# Fitting an antibody Fv to a helical face of threonine dehydratase

How do you grip a surface where the hydrophobic side chains lie among glutamates, lysines, a glutamine and a histidine? Covering the greasy parts also takes water away from their polar neighbors, which then need other partners. That is the problem at this mostly helical site on a threonine dehydratase from Bacillaceae.

The target sequence, possibly a single domain: MEFELKNKNGAIPCLVVADYDNGRFMIREEDTSGEIFNDPTTMLSWIEKNWNSKDFEDEMLYSKMVASLEQIAHEEST

The starting antibody Fv: VH: QVQLQESGPGLVAPSQSLSITCTVSGFSLTVNFVNWVRQPPGKGLEWLGMILVSGTAKYNSALKSRLSISKDNSKSQVFLKMNSLHTDDTARYYCARMWLLKLDYWGQGTTVTVSS VL: DIVLTQSPASLSASVGETVTITCRASGNANNVIAWYQQKQGKSPQLLVYYADSLADGVPSRFSGSGSGTQYSLKINSLQPDDFGSYYCQHTLKGTVTFGGGTKLEIK

Predicted complex (target, then binder):
Amino acid sequence: MEFELKNKNGAIPCLVVADYDNGRFMIREEDTSGEIFNDPTTMLSWIEKNWNSKDFEDEMLYSKMVASLEQIAHEEST
Amino acid sequence: QVQLQESGPGLVAPSQSLSITCTVSGFSLTVNFVNWVRQPPGKGLEWLGMILVSGTAKYNSALKSRLSISKDNSKSQVFLKMNSLHTDDTARYYCARMWLLKLDYWGQGTTVTVSS
Amino acid sequence: DIVLTQSPASLSASVGETVTITCRASGNANNVIAWYQQKQGKSPQLLVYYADSLADGVPSRFSGSGSGTQYSLKINSLQPDDFGSYYCQHTLKGTVTFGGGTKLEIK
């Protein structure tokens, strides 16, 4: 999955990438700083601690991003 | 306002099936997962399963053979079915919303008694 | 699946005391630990998530801590309204697990 989320205060969109098949879990923030994660569960924890949906222009798109990431986190069970 | 409400049969005979409906409001089943949790009288919480936004269900491995969870997104309803009931299945049954890996809103629960 | 072991199973304490409840995971829980309070006859309510973050509206006398396999809930200056049962919870890869619970009773 890939989502671009425009922060109300940022010049460029935040990027969220979770690609399980290629092991690519990353966030790029509006200041171009990035975070790399080992799995989608740690991404969700980071998002909850560091982001608030009200700081984003499209709160529904934010909610869909979280839902998609949670789906990936839970569908990878044995 | 986020709300969840369970509706179940109250009393059920052993060996029969249990069906409980969770009706949700204030959020969409296309965005949030819903979990089922039960609590026998005087005992702790036991997770039964959950339904993902995709409609895939996950189950407690010890109960998986007896459980079925489904939903109807357009009706905002989640369904729990448990077959082959025993008296040990007597409990209060809750549905709860999952958001960011935590159960942030719970229904008031519905009591199910399994007795002849 | 990760098993959560809570201790103590029951605890008696007086108003104004500080209490600590522990939750031990059988494997690394990666701070994906939530704590719930359940007052008698009521539904559980979220207190803490991600080991140490307070849910909205939760008094600051509650605090969570821990990492790896060891997690704790601390209640400072115990109030009459704090008596009830407490549960820890973990989730990983489509499985949710609760601890066995801790019953907190007034002394």
């Amino acid at each position: 999955m890939e989502f671009e989320l425009k922060n109300k205060n940022g010049a460029i969109p935040c990027l969220v990438v979770a690609d399980y098949d290629n092991g690519r879990f990353m966030i790029r923030e509006e200041d171009t700083s990035g975070e790399i994660f080992n799995d989608p569960t740690t991404m969700l924890s980071w998002i909850e601690k560091n982001w608030n949906s009200k700081d984003f222009e499209d709160e529904m798109l934010y909610s869909k991003m979280v839902a998609s990431l949670e789906q990936i986190a839970h569908e990878e069970s044995t | 306002q986020v709300q969840l409400q369970e509706s179940g049969p109250g009393l059920v005979a052993p060996s029969q099936s249990l069906s409980i409906t969770c009706t949700v409001s204030g959020f969409s089943l296309t965005v949030n997962f819903v979990n089922w949790v039960r609590q026998p009288p005087g005992k702790g919480l036991e997770w039964l399963g959950m339904i993902l936004v995709s409609g895939t269900a996950k189950y407690n491995s010890a109960l998986k053979s007896r459980l079925s969870i489904s939903k109807d997104n357009s009706k905002s309803q989640v369904f729990l079915k448990m077959n082959s009931l025993h008296t040990d299945d007597t409990a209060r049954y809750y549905c709860a919303r999952m958001w960011l890996l935590k159960l942030d809103y719970w229904g008031q629960g519905t009591t199910v008694t399994v007795s002849s | 699946d990760i098993v959560l072991t809570q201790s103590p199973a029951s605890l008696s304490a007086s108003v104004g005391e500080t209490v600590t409840i522990t939750c031990r995971a059988s494997g690394n829980a990666n701070n994906v630990i939530a704590w719930y309070q359940q007052k008698q006859g009521k539904s559980p309510q979220l207190l803490v998530y991600y080991a140490d973050s307070l849910a909205d509206g939760v008094p600051s006398r509650f605090s969570g801590s821990g990492s790896g396999t060891q997690y704790s809930l601390k209640i400072n200056s115990l109030q009459p309204d704090d008596f009830g049962s407490y549960y820890c919870q973990h989730t990983l890869k489509g499985t949710v697990t609760f601890g066995g619970g801790t019953k907190l009773e007034i002394k």

Numbering is sequential along each chain and follows no antibody scheme. At the start, heavy-chain CDR-H3 lies across target L44, V66 and E70, while CDR-H2 covers target Q71, H74 and E75. The light chain meets target E48 and K49 on one flank and H74 and E76 on the other.

Each step mutates the best design so far. Every structure here, and every gain, loss or tie, is a computational estimate rather than a measurement.

## Step 1: heavy-chain K58N + K102R

With heavy-chain K58N + K102R, predicted binding is weaker than for the starting design. Heavy-chain K58 only grazes target H74 and E75, whereas heavy-chain K102 forms a salt bridge with target E48. Arginine could in principle keep that bridge, but the variant cannot be placed reliably, so the contacts leave the loss unexplained.

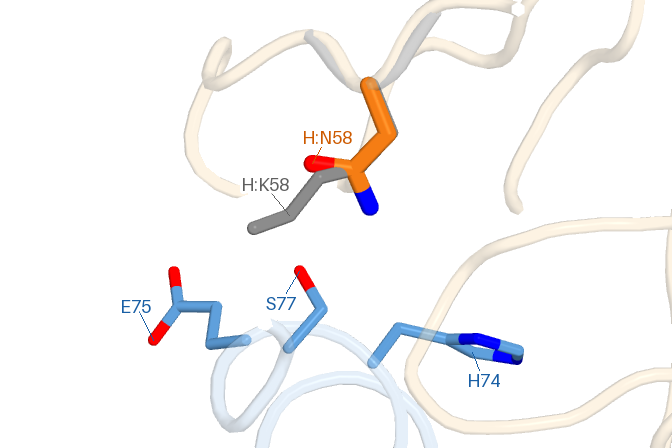
Heavy-chain K58N is overlaid on the earlier pose, with the old side chain in gray, the new one in orange, and target H74, E75 and S77 in blue. Throughout, dashed lines are the polar contacts of just the one model drawn; a bond that most other predictions lack is treated as absent in the text.

## Step 2: heavy-chain M98Y + light-chain G94H

Here the mutations are heavy-chain M98Y + light-chain G94H, and modelled binding worsens. Both original residues meet target H74, the methionine through its side chain and the glycine through a backbone hydrogen bond. Adding rings at both positions may crowd that histidine, though there is no dependable structure to check.

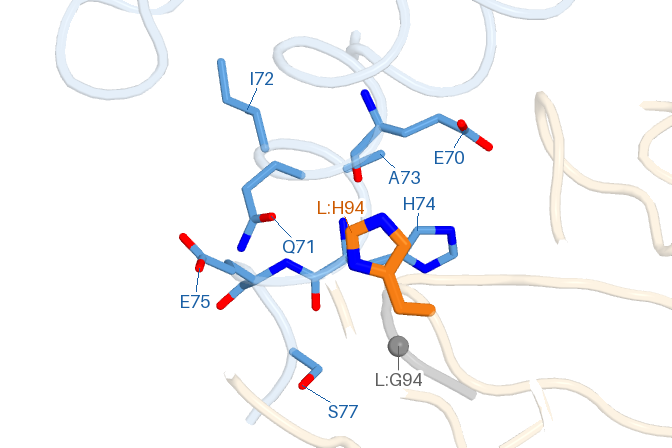
Light-chain G94H is laid onto the earlier pose beside target E70 through E75 and S77.

## Step 3: heavy-chain S54K + K58G

Heavy-chain S54K + K58G gives a looser predicted binder than the best design so far. Heavy-chain S54, in CDR-H2, hydrogen bonds to target Q71 through both backbone and side chain. Lysine needs much more room there, and glycine at 58 may loosen the strand. With the new pose uncertain, both explanations are guesses.

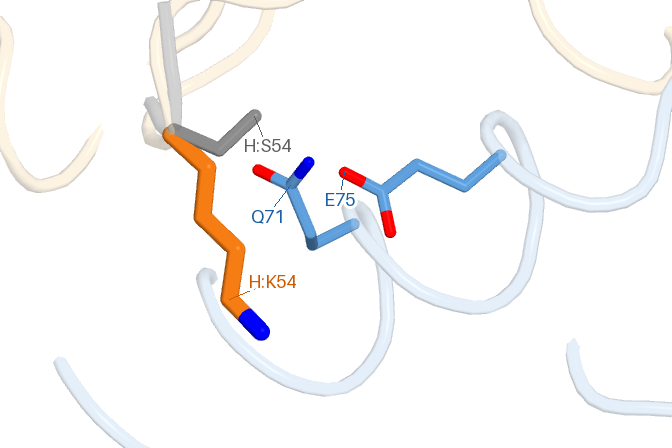
Heavy-chain S54K is superimposed on the earlier pose near target Q71 and E75.

## Step 4: heavy-chain L52G + S54A

The heavy-chain L52G + S54A variant is predicted to bind worse. Heavy-chain L52 rests against target Q71, H74 and E75, and glycine leaves no side chain to cover them. Alanine also removes the hydroxyl at 54. Losing the leucine's surface is a plausible cause, but no trustworthy pose emerges to support it.

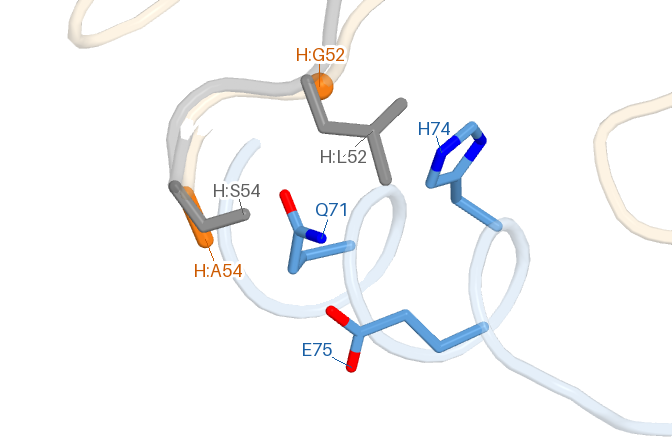
Heavy-chain L52G + S54A is shown with target Q71, H74 and E75.

## Step 5: heavy-chain L52K + light-chain Y49P

In the presence of heavy-chain L52K + light-chain Y49P, computed binding drops. Lysine puts a charge where leucine offered a nonpolar surface. Light-chain Y49, a framework residue, leans on target E48 and hydrogen bonds to it, while proline lacks the hydroxyl and may distort the strand. Either mutation could hurt, and the binding mode is unresolved.

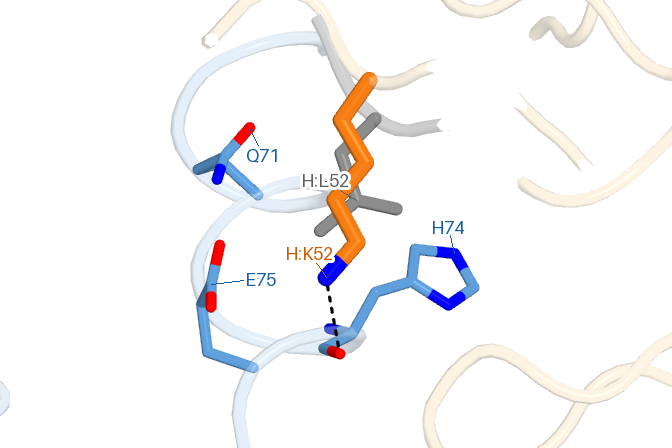
Heavy-chain L52K appears beside target Q71, H74 and E75.

## Step 6: heavy-chain S54H + light-chain K93R

For heavy-chain S54H + light-chain K93R, the prediction is that binding worsens. Histidine replaces a small partner of target Q71 with a bulky ring. Light-chain K93 lies against target E76, and arginine keeps its charge. The histidine looks like the bigger disturbance, but without a reliable pose that is only an inference.

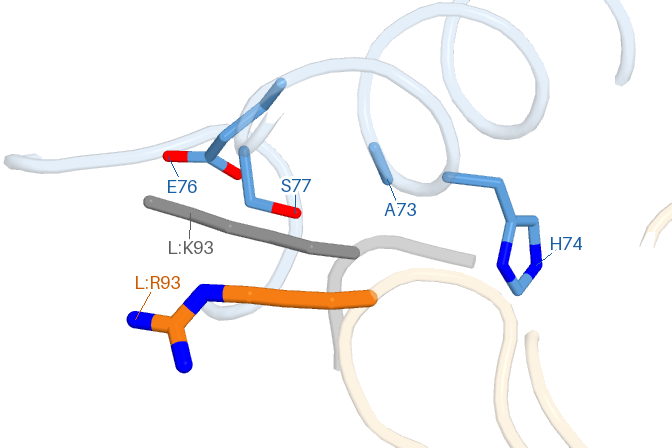
Light-chain K93R is drawn with target A73, H74, E76 and S77.

## Step 7: heavy-chain M98S + light-chain G94Q

The pair under evaluation is heavy-chain M98S + light-chain G94Q, and it yields a looser predicted binder. Serine has less reach toward target H74 than methionine, and glutamine may restrict the backbone that glycine uses to bond to the same histidine. The new contacts cannot be assigned with confidence. The starting Fv remains the best design so far.

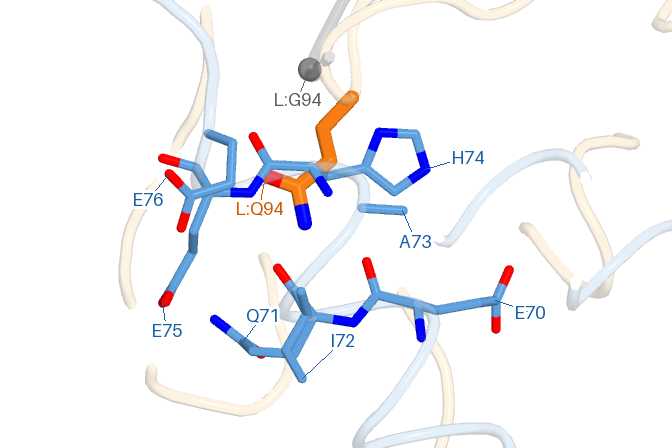
Light-chain G94Q is overlaid on the earlier pose alongside target E70 through E76.

## Step 8: heavy-chain V53I + L100F

The heavy-chain V53I + L100F variant is predicted to bind far better, and both mutations are carried forward. In CDR-H3, F100 keeps the leucine's contacts with target L44, E48 and V66, along with the backbone hydrogen bond to target E70, and now reaches target I47. The larger ring plausibly fills this hydrophobic patch between helices more completely.

Heavy-chain I53 settles against target A67 but loses the backbone bond to target Q71. Elsewhere, heavy-chain V31 gains target M60 and K64, heavy-chain L101 presses against target E70, and light-chain D52 loses its salt bridge to target K49. Better packing seems to outweigh the polar losses, though the credit belongs to the pair.

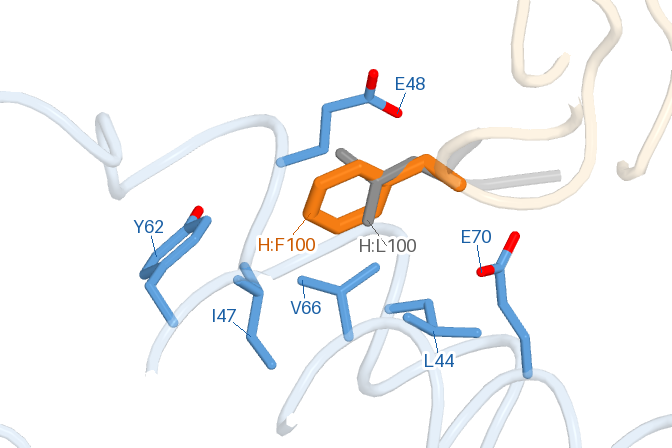
Heavy-chain L100F is shown among target L44, I47, E48, Y62, V66 and E70.

## Step 9: light-chain Y50R

With light-chain Y50R, predicted binding is enhanced, and the arginine is kept. The tyrosine in CDR-L2 rests on target S45. Arginine preserves that contact, extends along target K49 and forms a salt bridge with target E48. A long, positive side chain probably suits this spot because it supplies both packing and a partner for the acid.

Heavy-chain I53 also recovers its backbone bond to target Q71, while some packing disappears, including light-chain V32 against target T41. Since this mutation comes alone, the net gain can be assigned to it.

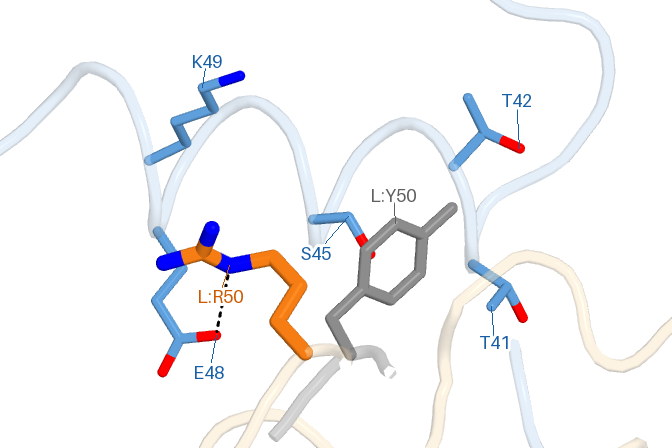
Light-chain Y50R appears with target T41, T42, S45, E48 and K49.

## Step 10: heavy-chain F33I + M98E

This time the mutations are heavy-chain F33I + M98E, and modelled binding improves, so both join the best design so far. In CDR-H1, F33 spans target E70, Q71 and H74, whereas the smaller I33 touches only E70. Heavy-chain E98 replaces the methionine's nonpolar contact with target H74 by a hydrogen bond, and heavy-chain W99 gains target Y62.

The new glutamate also sits against target E70, where like charges should repel. The histidine bond and the repacking may repay that cost, but this step cannot separate the two mutations.

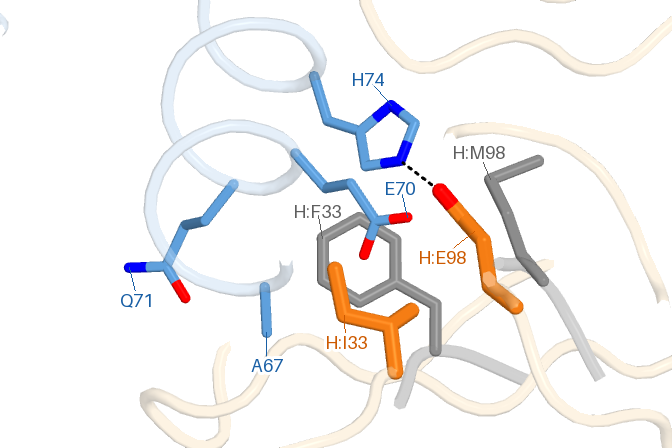
Heavy-chain F33I + M98E is drawn with target A67, E70, Q71 and H74.

## Step 11: heavy-chain K58R + L101N

Heavy-chain K58R + L101N makes a looser predicted binder than the best design so far. Heavy-chain R58 gains a hydrogen bond to the backbone of target H74. However, heavy-chain L101 fits against target T41, L44 and E70 and bonds to E70 through its backbone, while asparagine merely brushes that surface. The likely reading is that a new peripheral bond cannot make up for unseating CDR-H3.

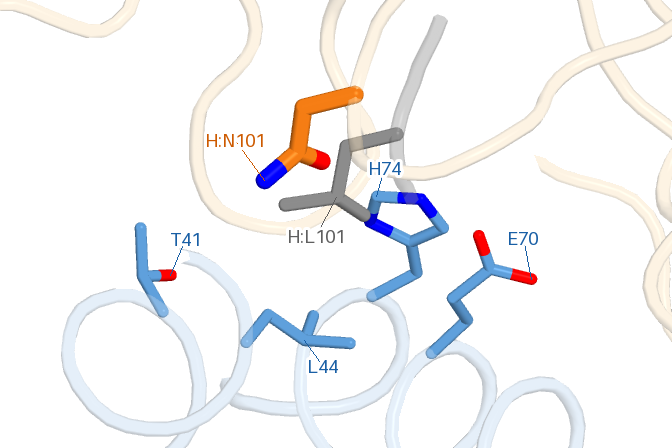
Heavy-chain L101N is shown near target T41, L44, E70 and H74.

## Step 12: light-chain K93A

The light-chain K93A variant is expected to bind about as well, and it is not carried forward. The lysine lies along target E76 and T78, in the loop after the helix, and alanine hardly reaches the target. Heavy-chain E98 gains some packing against target H74. Either that compensates or these edge contacts are worth little, as is common for an exposed lysine.

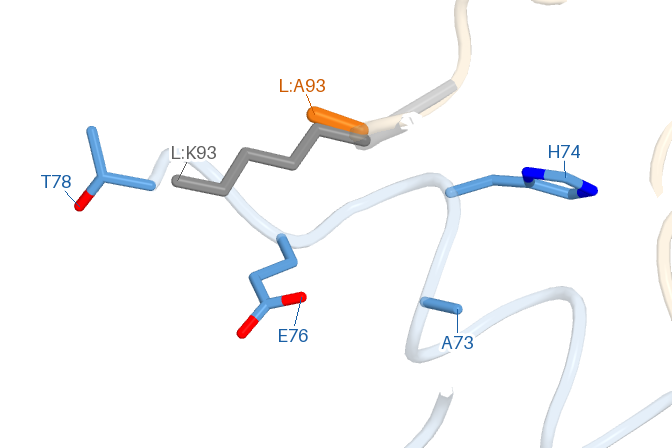
Light-chain K93A appears beside target A73, H74, E76 and T78.

## Step 13: heavy-chain F100W + L101P

In the presence of heavy-chain F100W + L101P, computed binding falls sharply. Tryptophan keeps target L44 and E48 but leaves I47, Y62 and V66 for the more polar S45, E70 and H74. Proline has no backbone NH to donate to target E70 and touches only target E48. The salt bridge from heavy-chain K102 to that residue goes too. Together, the mutations appear to pull the loop out of its hydrophobic seat.

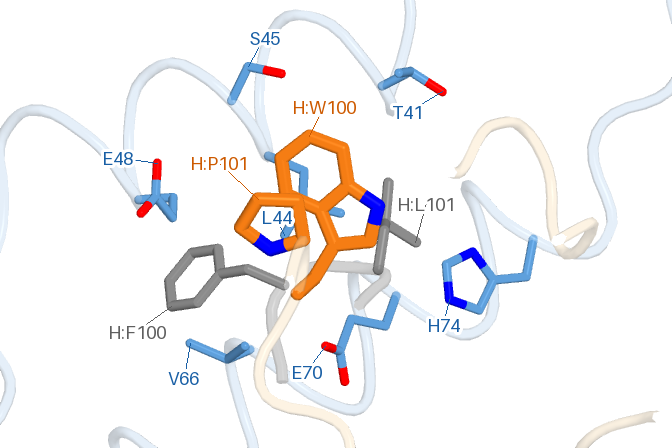
Heavy-chain F100W + L101P is shown with target T41, L44, S45, E48, V66, E70 and H74.

## Step 14: heavy-chain L52F + S54P

For heavy-chain L52F + S54P, predicted binding holds, and the best design so far is unchanged. Phenylalanine covers target Q71, H74 and E75 just as leucine does. Proline gives up the serine's hydrogen bonds to target Q71, and heavy-chain I53 loses its own, while new packing appears against target K64, A67 and H74.

The bonds to target Q71 therefore seem replaceable, at least in this combination. That is a reason not to blame the earlier losses involving heavy-chain S54 on hydrogen bonding alone.

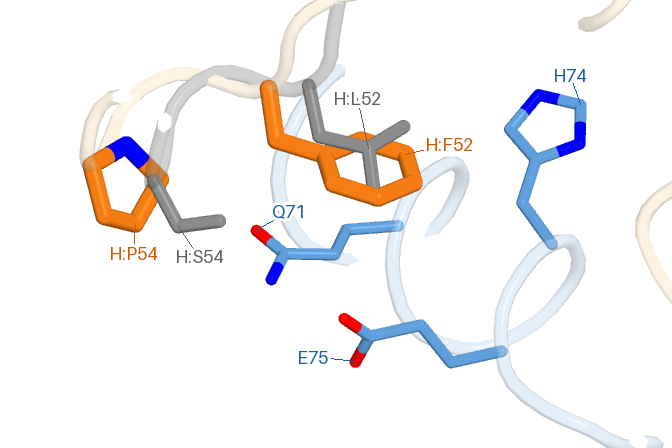
Heavy-chain L52F + S54P is drawn beside target Q71, H74 and E75.

## Step 15: heavy-chain E98T

Heavy-chain E98T is evaluated alone, and the result is a looser predicted binder. Threonine removes the like-charge pairing with target E70, but it scarcely contacts that residue and loses the hydrogen bond to target H74. Relieving an apparent repulsion does not help here, which suggests that the glutamate's reach and bonding are worth more than its charge costs.

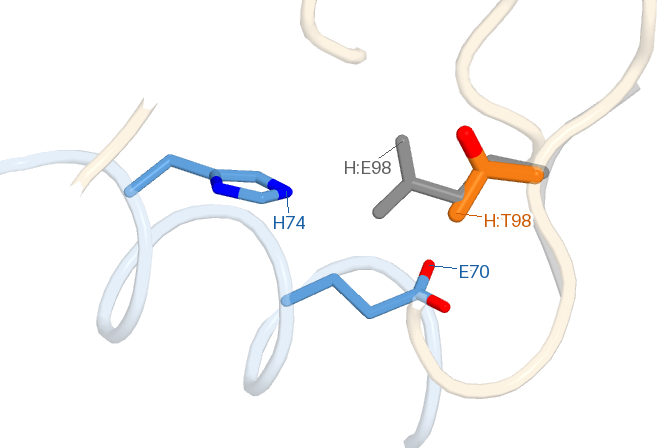
Heavy-chain E98T is shown with target E70 and H74.

## Step 16: heavy-chain I53T + E98F

The heavy-chain I53T + E98F variant is predicted to bind far worse. Threonine trades packing against target A67 and S68 for a side-chain hydrogen bond to target Q71. Phenylalanine makes the opposite trade, lying against target H74 without bonding to it. Heavy-chain V31 also loses target M60 and K64, and heavy-chain W99 loses target Y62. Each position may now have less suitable chemistry, though their shares of the loss are unknown.

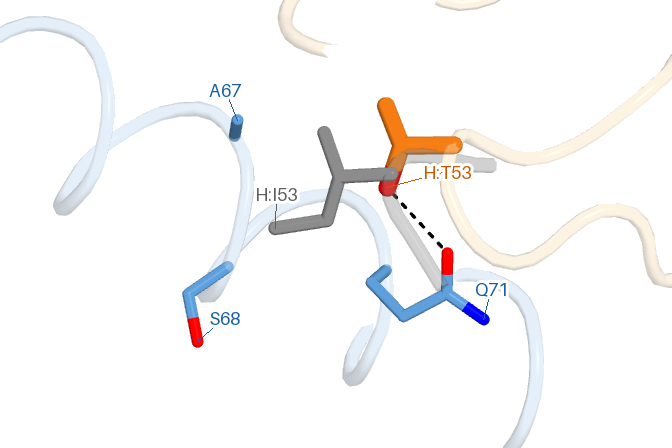
Heavy-chain I53T appears near target A67, S68 and Q71.

## Step 17: heavy-chain F100N + L101S

With heavy-chain F100N + L101S, modelled binding is greatly diminished. Asparagine keeps the backbone bond to target E70 and adds a hydrogen bond to target E48, but the ring's contacts with target L44, I47, Y62 and V66 vanish. Serine only skims target E70 and H74. Small polar residues apparently cannot replace the hydrophobic surface this loop buries.

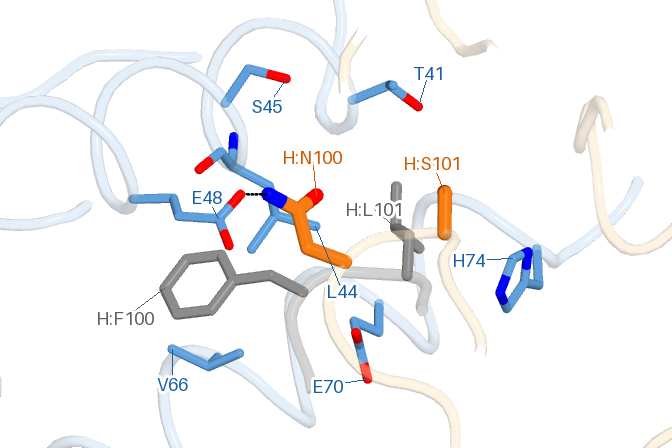
Heavy-chain F100N + L101S is drawn among target T41, L44, S45, E48, V66, E70 and H74.

## Step 18: heavy-chain E98Q + F100L

Here the pair is heavy-chain E98Q + F100L, and predicted binding worsens by a wide margin. Glutamine looks comfortable, hydrogen bonding to target E70 and H74 without the repulsion. Leucine keeps target E48 and V66 but loses L44, I47 and Y62, and heavy-chain V31 comes away from target M60, S63 and K64. Lost packing is the more visible explanation, although a cost from the glutamine cannot be excluded.

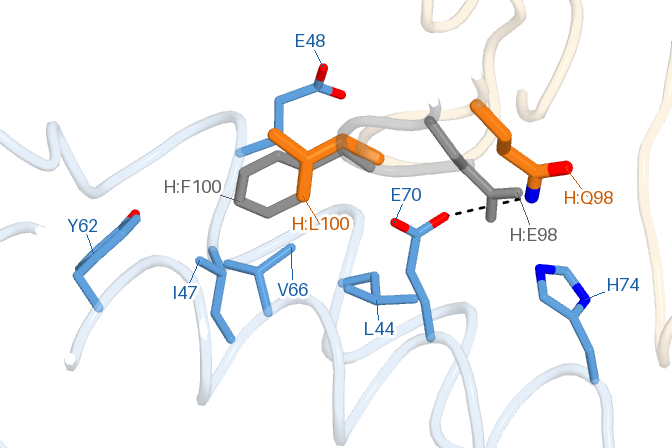
Heavy-chain E98Q + F100L is shown with target L44, I47, E48, Y62, V66, E70 and H74.

## The resulting design and what the target wants

The best design overall is the one from step 10, carrying heavy-chain F33I + V53I + M98E + L100F and light-chain Y50R. It is predicted to bind far better than the start, and its interface is modelled with confidence.

Its sequence: VH: QVQLQESGPGLVAPSQSLSITCTVSGFSLTVNIVNWVRQPPGKGLEWLGMILISGTAKYNSALKSRLSISKDNSKSQVFLKMNSLHTDDTARYYCAREWFLKLDYWGQGTTVTVSS VL: DIVLTQSPASLSASVGETVTITCRASGNANNVIAWYQQKQGKSPQLLVYRADSLADGVPSRFSGSGSGTQYSLKINSLQPDDFGSYYCQHTLKGTVTFGGGTKLEIK

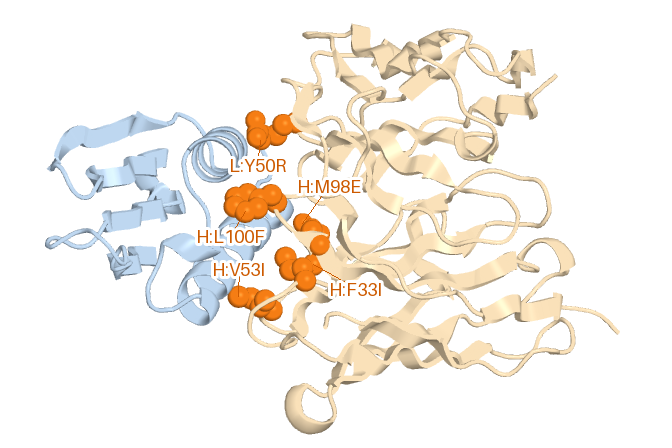
The whole final complex is shown with the target in pale blue, the binder in pale orange and the side chains that differ from the start as orange spheres.

The predictions favor a hydrophobic CDR-H3 tip above all. Phenylalanine at heavy-chain 100 covers target L44, I47, Y62 and V66, flanked by heavy-chain W99 and L101, while the loop backbone hydrogen bonds to target E70. Every variant that replaces heavy-chain F100 or L101 fares worse, though always as part of a double mutation.

Around that core, they favor polar side chains long enough to reach a partner: arginine at light-chain 50 joins heavy-chain K102 at target E48, and glutamate at heavy-chain 98 bonds to target H74. That glutamate arrives together with heavy-chain I33, whose own contribution is unknown. In CDR-H2, the favored pattern is isoleucine at heavy-chain 53 against target A67 and S68, with leucine or phenylalanine at heavy-chain 52. Light-chain K93 and the hydrogen bonds to target Q71 look more negotiable.

The predictions argue against small polar residues in the CDR-H3 tip, the tryptophan and proline pair at heavy-chain 100 and 101, and short or aromatic residues at heavy-chain 98. More tentatively, they disfavor glycine or lysine at heavy-chain 52 and added bulk at light-chain G94. On this surface, avoid giving up hydrophobic packing just to add a hydrogen bond.